# Mutating a minibinder against a YlxR domain protein

The target was a YlxR domain-containing protein from Bacillota.

Target sequence: MKVRKVPLRKCVGCQESFPKADLLRVVLTPEGHIELDMRGKMNGRGAYLCRQLSCLQTARKRKSLERALKTSIPDDVYEKLEESMPREAGSVAKPDV

Starting minibinder: DDEEIEELEEELAELQDMFEDFLDWLREARDDDDESDKRRAMRFRRFFRREVQKFAKEIRGNEELQKELIELFNEFDNAFEEFLQ

Predicted complex (target, then binder):
């Protein structure tokens, strides 16, 4: 077995690379469903986003998720993904007024 | 064509990533010995083999990537056969 590289992935929103564990994974399952893989246990082709709504919205505008997953994504699926995004992902928390 | 090679290497890394995620899932499924997990594993096997076949066509003429793909698929096939035992 080859020496494994540090598992970095590119956020399809901001196009920056981060450790895979720090990103949200969106999965195209073998059944053709597009779901947010919160636990990392879903099988399929993955695309990765920072835990920020802004990165998902940027990816939606640019069709970056569609290119990464090699499939079309309906608006209602995007709306579900946006509802599932953590409000404040992985950074210094700010008070939400 | 450096951009094309980079895209091919990224696809191989994604295939490796799908395999590694599947291996992690297989370890848990073997502990459960659930019939629905067997069906899910068979579906993923078909899906993964199809993705490997598509990529193999894209890398014809790239002997180094072909060797890596063959190694990945052999590891996958071995892990799947162990699961079926």
């Amino acid at each position: 077995m080859k020496v494994r590289k540090v598992p970095l992935r590119k956020c399809v929103g901001c196009q920056e690379s981060f450790p895979k564990a720090d990103l949200l994974r969106v999965v195209l399952t073998p059944e053709g469903h597009i779901e947010l893989d919160m636990r990392g246990k879903m099988n399929g082709r993955g695309a990765y986003l920072c835990r920020q709504l802004s990165c998902l919205q940027t990816a939606r505008k640019r069709k970056s998720l569609e290119r990464a997953l090699k499939t079309s994504i309906p608006d209602d699926v995007y709306e579900k993904l946006e509802e599932s995004m953590p409000r404040e992902a992985g950074s210094v928390a700010k008070p939400d007024v | 064509d450096d951009e094309e090679i980079e895209e091919l290497e990224e696809e191989l890394a994604e295939l490796q990533d799908m395999f590694e995620d599947f291996l992690d899932w297989l370890r848990e499924a073997r502990d459960d010995d659930d019939e629905s997990d067997k069906r899910r594993a068979m579906r993923f096997r078909r899906f993964f083999r199809r993705e490997v076949q598509k990529f193999a066509k894209e890398i014809r003429g790239n002997e180094e990537l072909q060797k890596e793909l063959i190694e990945l698929f052999n590891e996958f096939d071995n892990a799947f056969e162990e699961f079926l035992q």

All structures and binding outcomes here were predicted by a model, and none were measured in the lab.

## F to K at position 44, F to L at position 47

Both phenylalanines sat in the binder's second helix, F44 against target N43 and F47 against target P30 and G44. In simulations of the complex, this design was predicted to bind far less favorably than the parent sequence (the best design so far, here the starting one). The model could not place it reliably. Losing two neighboring rings may have removed important packing.

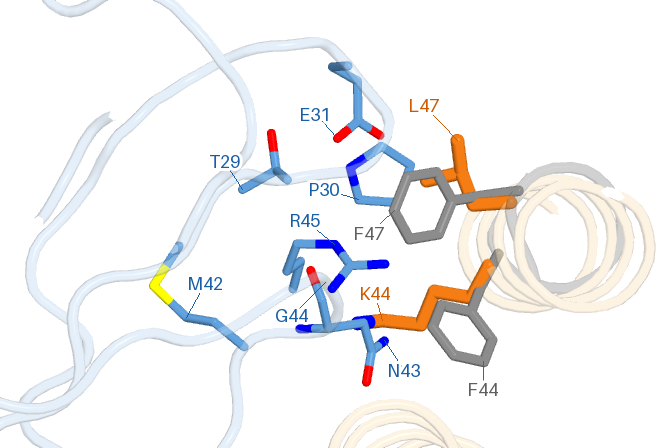
F to K at position 44 and F to L at position 47, overlaid on the parent's pose near target P30, N43 and G44, with old side chains gray, new ones orange and target residues blue. In every panel, a dashed line is a polar contact in that particular model; only those that persist from model to model count as bonds in the text.

## F to V at position 22, F to Y at position 47

Binder F22, in the first helix, only grazed target N43, while F47 lay against target P30 and G44. The pair was likely a setback, and its pose was uncertain. Tyrosine's hydroxyl may have suited that nonpolar contact poorly, or the smaller valine may have loosened the binder's own packing.

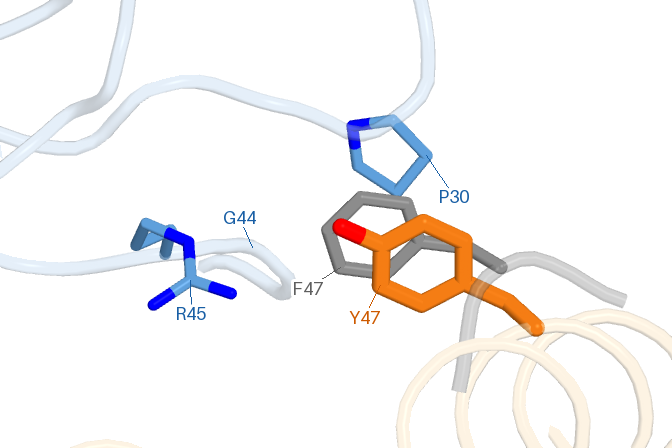
F to Y at position 47, beside target P30, G44 and R45.

## E to F at position 11, A to D at position 13

In the first helix, binder E11 formed salt bridges with target R45 and K70, and A13 brushed target R9. With these mutations, the binder likely ranked below the parent sequence. No dependable pose emerged. Phenylalanine cannot form salt bridges, a plausible cost, though the aspartate may also have mattered.

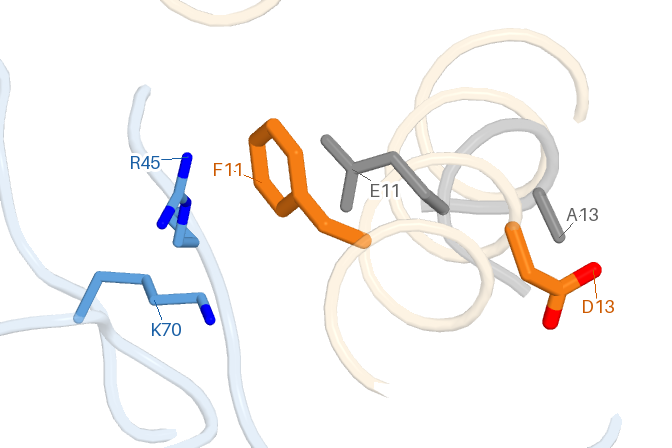
E to F at position 11 and A to D at position 13, with target R45 and K70.

## E to Y at position 20

Binder E20, also in the first helix, had no lasting contact with the target. This design was predicted to bind about as favorably as the parent sequence, which was kept. The tyrosine found no steady partner either, so the position seemed to contribute little in this pose.

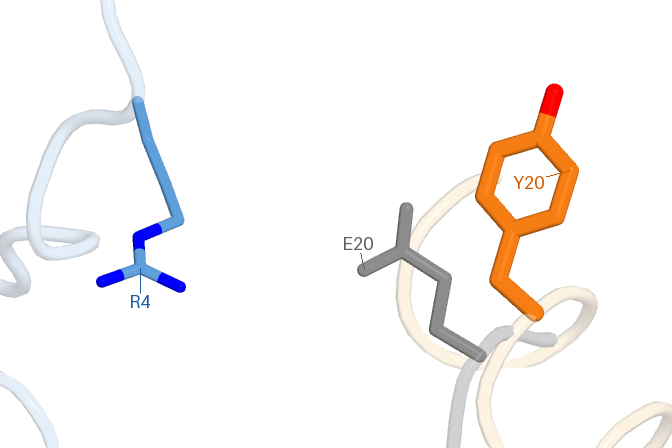
E to Y at position 20, near target R4.

## E to Y at position 20, F to E at position 47

This design paired the same tyrosine with a replacement for binder F47, the ring on target P30 and G44. It was likely a major setback, and the model found no convincing pose. Since the tyrosine alone had been neutral, position 47 was the probable cause. A charged carboxylate is a poor substitute for a ring lying on proline and glycine.

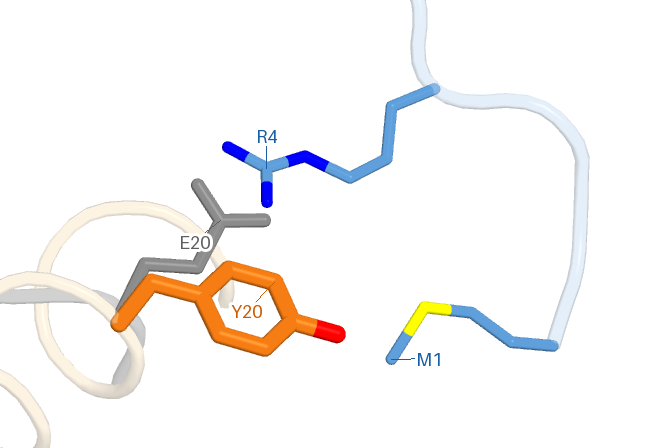
E to Y at position 20, overlaid on the parent's pose near target M1 and R4.

## E to W at position 14, F to T at position 44

Binder E14, in the first helix, hydrogen-bonded to the backbone of target G46, and F44 rested on target N43. With both replaced, the binder likely ranked below the parent sequence, and its placement was unclear. Tryptophan may have been too bulky so near the target's backbone. Threonine, which tends to weaken helices, was another suspect.

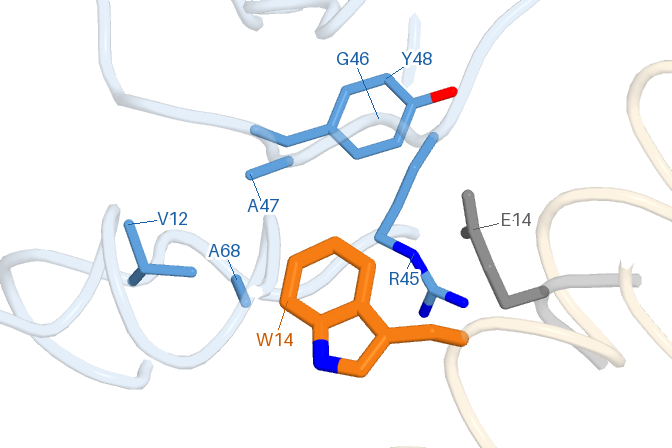
E to W at position 14, among target R45, G46, Y48 and A68.

## E to D at position 14, R to H at position 43

Binder E14 reached the backbone of target G46, while R43, in the second helix, lay against target P30 and E31 and formed a salt bridge with the latter. Computed binding was about as favorable as for the parent sequence, which stayed.

D14 merely brushed target R45, and H43 barely reached target E31. Binder E11 also lost its bridge to target R45, and F47 its packing on target G44. The contacts did not explain why these losses cost so little.

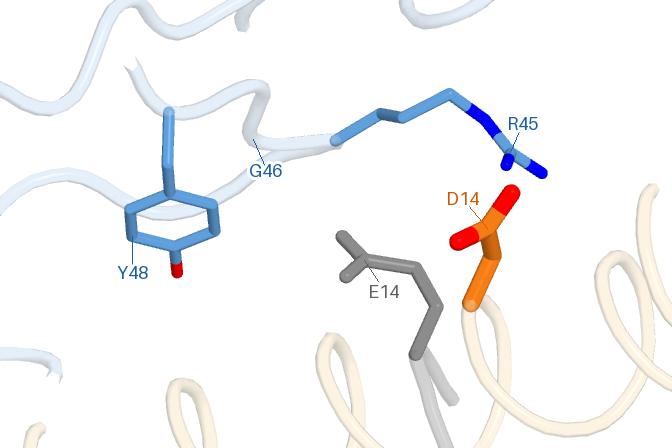
E to D at position 14, beside target R45, G46 and Y48.

## E to L at position 28, F to K at position 44

Binder E28, in the first helix, lightly touched target K41, and F44 sat against target N43. This pair was likely a severe setback, with no reliable pose. Both mutations made the binder more positive opposite a target face rich in lysine and arginine, so repulsion may have contributed.

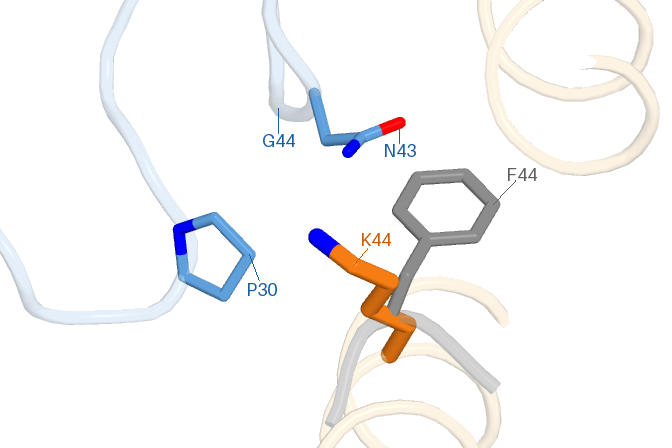
F to K at position 44, near target P30, N43 and G44.

## D to G at position 32, E to S at position 51

Binder D32 made no steady target contact, whereas E51, in the second helix, formed a salt bridge with target R45. The mutated binder likely ranked alongside the parent sequence and did not replace it. G32 stayed out of contact, and S51 only skimmed target R45. That bridge appeared dispensable, perhaps because binder E11 could pair with the same arginine.

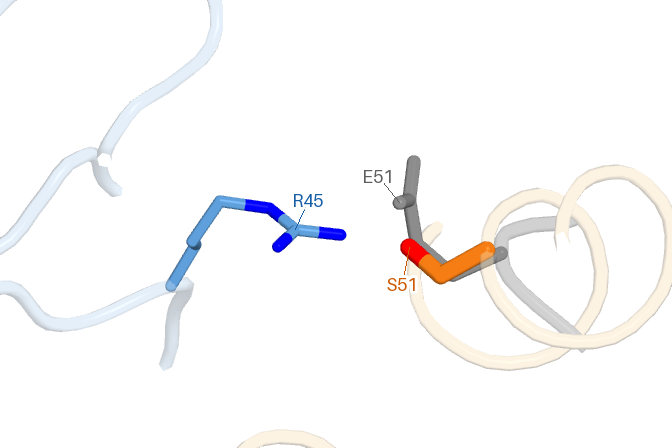
E to S at position 51, beside target R45.

## W to R at position 25, F to V at position 47

Binder W25, in the first helix, grazed target K41 and N43, and F47 covered target P30 and G44. Simulations predicted that this design would bind much less favorably than the parent sequence. Its pose was unresolved. Valine has little of phenylalanine's reach, and arginine would bring a positive charge near target K41, so either could have hurt.

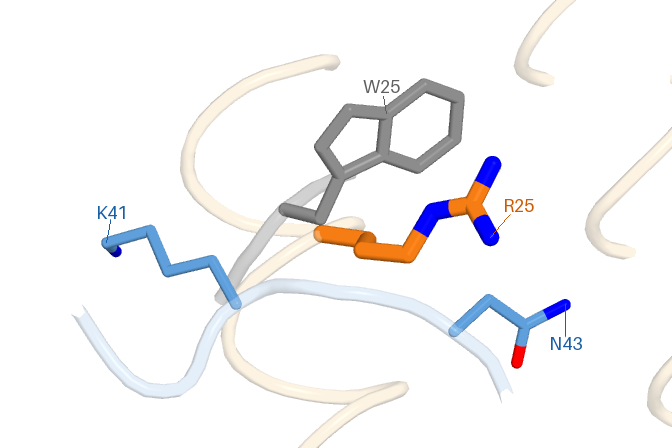
W to R at position 25, near target K41 and N43.

## D to L at position 17, F to E at position 22

Binder D17, in the first helix, packed against target R9, formed salt bridges with R9 and K20, and hydrogen-bonded to target Y48. Binder F22 just touched target N43. The mutations were likely a step backward, and the model settled on no clear pose. Leucine could make none of aspartate's polar bonds, while glutamate at position 22 may have disturbed the binder's fold.

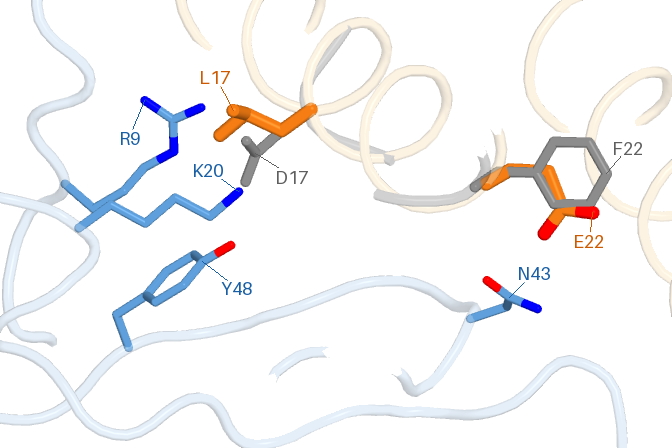
D to L at position 17 and F to E at position 22, overlaid on the parent's pose near target R9, K20, N43 and Y48.

## E to I at position 14, D to N at position 21

Binder E14 hydrogen-bonded to the backbone of target G46, and D21, two turns along the helix, formed salt bridges with target K20 and R25. With these mutations, the binder likely ranked far above the parent sequence, and it became the new parent.

I14 packed against target R45 and Y48. N21 rested on target K41 and hydrogen-bonded to the backbone of target G40 and M42, while binder E20 gained a salt bridge to target K20. Isoleucine plausibly suited the nonpolar parts of the arginine and tyrosine, and asparagine can donate hydrogen bonds where aspartate only accepts them. Neither mutation was tested alone, so the credit could not be divided.

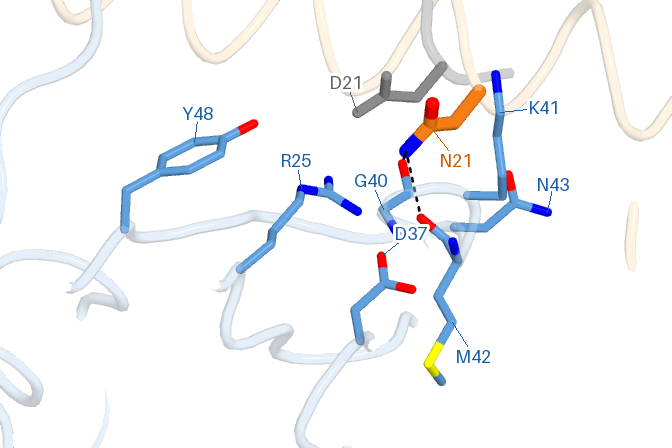
D to N at position 21, among target R25, G40, K41 and M42.

## E to A at position 75

Binder E75 sat in the third helix, with no steady target contact. This design was predicted to bind more favorably than the parent sequence and took its place. A75 was also out of contact, but binder E58 gained a salt bridge with target K70. Any effect was presumably indirect, perhaps through alanine's preference for helices.

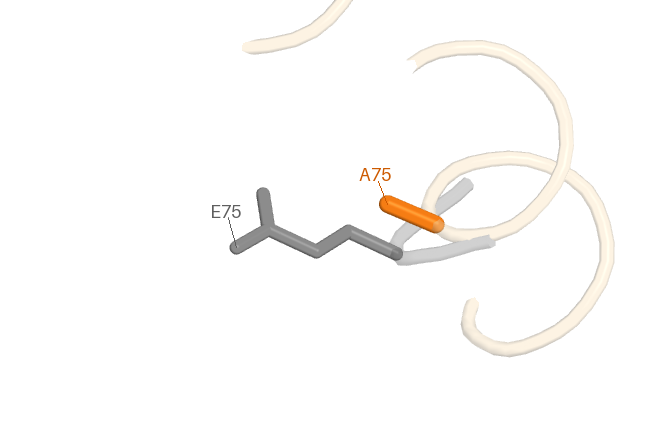
E to A at position 75, with no target residue close enough to show.

## R to E at position 40, F to A at position 44

In the second helix, binder R40 had no regular target partner, and F44 lay against target N43. The pair was likely an improvement, and both mutations were carried forward.

E40 hydrogen-bonded to target N43, and A44 still packed on it. Binder D17 traded its salt bridge with target K20 for one with R25 and settled against target Y48, while binder E20 paired with target R9. Binder I14 lost its packing on target Y48, and N21 its bond to target G40.

The charge reversal may have suited this positive surface, though its effect was not isolated. Position 44 apparently did not need a ring, so the earlier results with lysine and threonine could have reflected those particular side chains or their accompanying mutations.

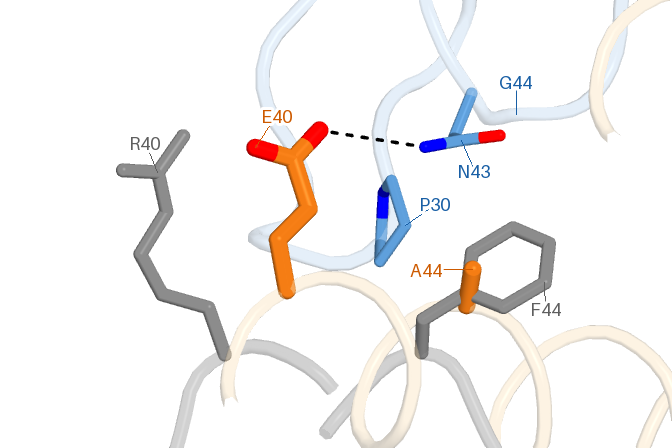
R to E at position 40 and F to A at position 44, near target P30, N43 and G44.

## E to R at position 11, E to R at position 28

Binder E11 bridged target R45 and K70, and E28 by now packed against target K41 and formed a salt bridge with it. With two arginines instead, the binder likely ranked far below the parent sequence. It had no trustworthy pose. Both mutations probably turned attraction into repulsion.

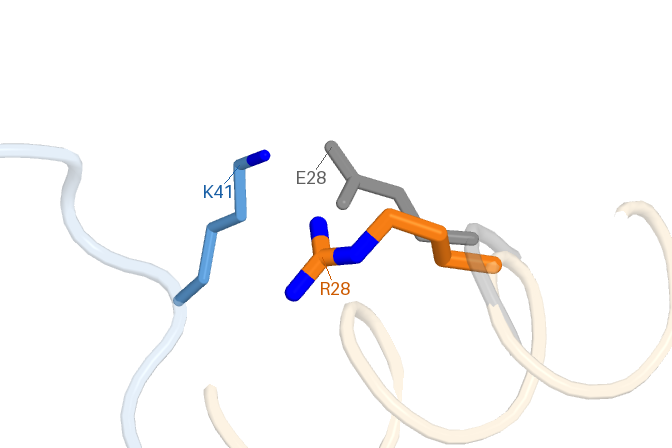
E to R at position 28, overlaid on the parent's pose beside target K41.

## D to E at position 24, E to R at position 82

Binder D24, in the first helix, skimmed target K20 and G40, while E82, in the third, had no steady target contact. Modelled binding roughly matched that of the parent sequence, which was retained. E24 only brushed target G40, and R82 found no partner. An added positive charge seemed tolerable away from the interface.

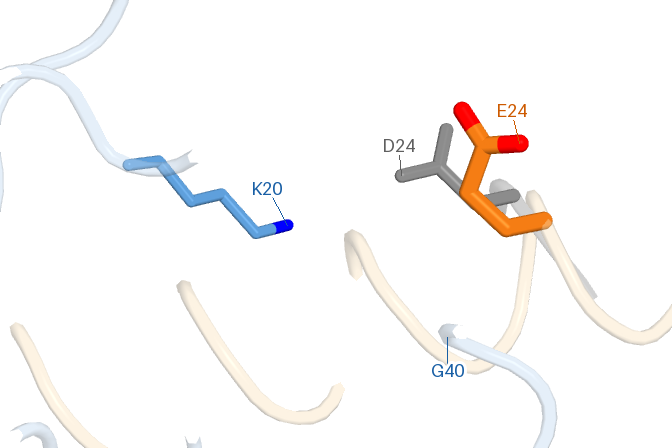
D to E at position 24, near target K20 and G40.

## R to V at position 49, I to R at position 70

Neither binder R49, in the second helix, nor I70, in the third, touched the target consistently. The mutations were likely a wash and were not kept. The new side chains made no lasting target contacts either, which probably explained the small effect.

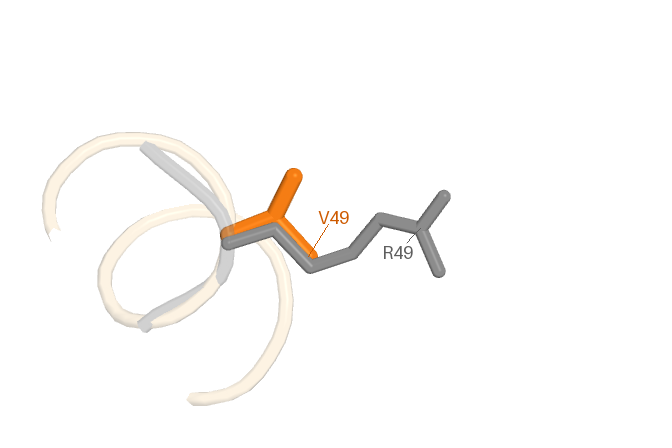
R to V at position 49, with no target residue within drawing range.

## E to V at position 11, M to K at position 18

Binder E11 paired with target R45 and K70, and M18, further along the first helix, lay against target G44 and R45. This design likely ranked far below the parent sequence, and the model could not position it with confidence. Valine removed a negative charge and lysine added a positive one, both beside target R45, so either may have been costly.

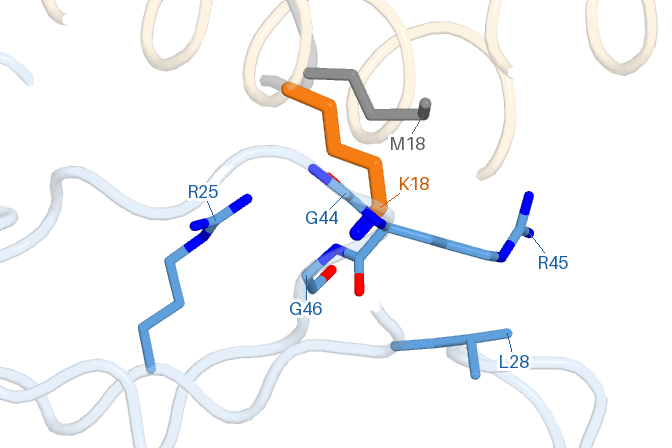
M to K at position 18, overlaid on the parent's pose near target R25, G44 and R45.

## I to Y at position 14, F to L at position 47

Binder I14 now packed against target R45 and A68, and F47 against target L28, P30, G44 and R45. In simulations, this design was predicted to bind far less favorably than the parent sequence, with no well-defined pose. Tyrosine, like tryptophan earlier, may have crowded position 14, and leucine may have covered too little of the surface under F47.

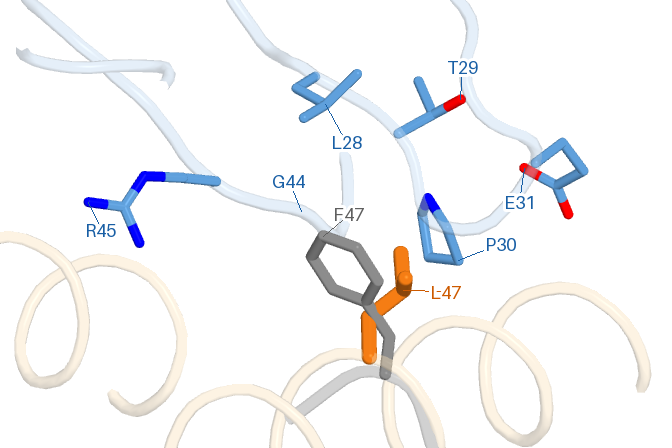
F to L at position 47, overlaid on the parent's pose near target L28, P30, G44 and R45.

## The final design

The best design carried E to I at position 14, D to N at position 21, R to E at position 40, F to A at position 44 and E to A at position 75. It was predicted to bind far more favorably than the starting sequence, with a confidently modelled interface.

Final sequence: DDEEIEELEEELAILQDMFENFLDWLREARDDDDESDKREAMRARRFFRREVQKFAKEIRGNEELQKELIELFNAFDNAFEEFLQ

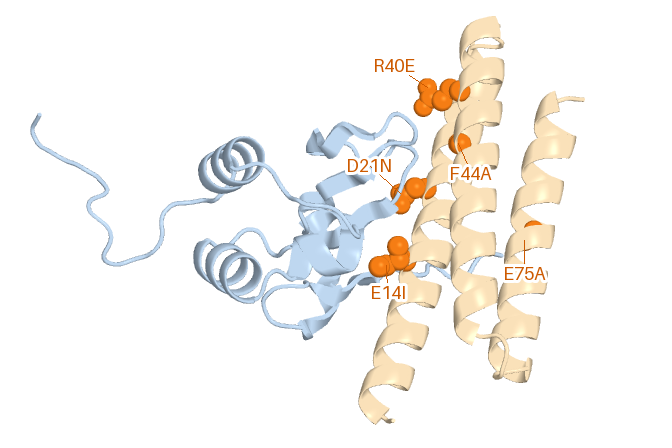
The whole final complex, with the target pale blue, the binder pale orange and the mutated side chains as orange spheres.

## What this target wants from a binder

The predictions favored nonpolar packing around target G44 and R45, supplied by binder I14, M18 and F47. Every design that replaced F47 fared worse, although each carried a second mutation. At position 14, isoleucine appeared in the best design, and large aromatics only in poorer ones.

Around that patch, the predictions favored acidic side chains facing the target's positive charges. Binder E11 paired with target R45 and K70, D17 with target R9 and R25, and E28 with target K41. Designs that replaced these three all ranked lower, again with companion mutations. The salt bridges from binder R43 and E51 looked more expendable.

Not every acid was needed. The best design had neutral N21, which ended up hydrogen-bonding to target K20 and packing on target R25. That design met target N43 with binder W25, E40 and a small A44.

The predictions argued against new lysines or arginines at binder positions 11, 18, 25, 28 and 44, and against a charge in place of F47. Most of this evidence came from paired mutations, so it supported the overall pattern more firmly than any single substitution.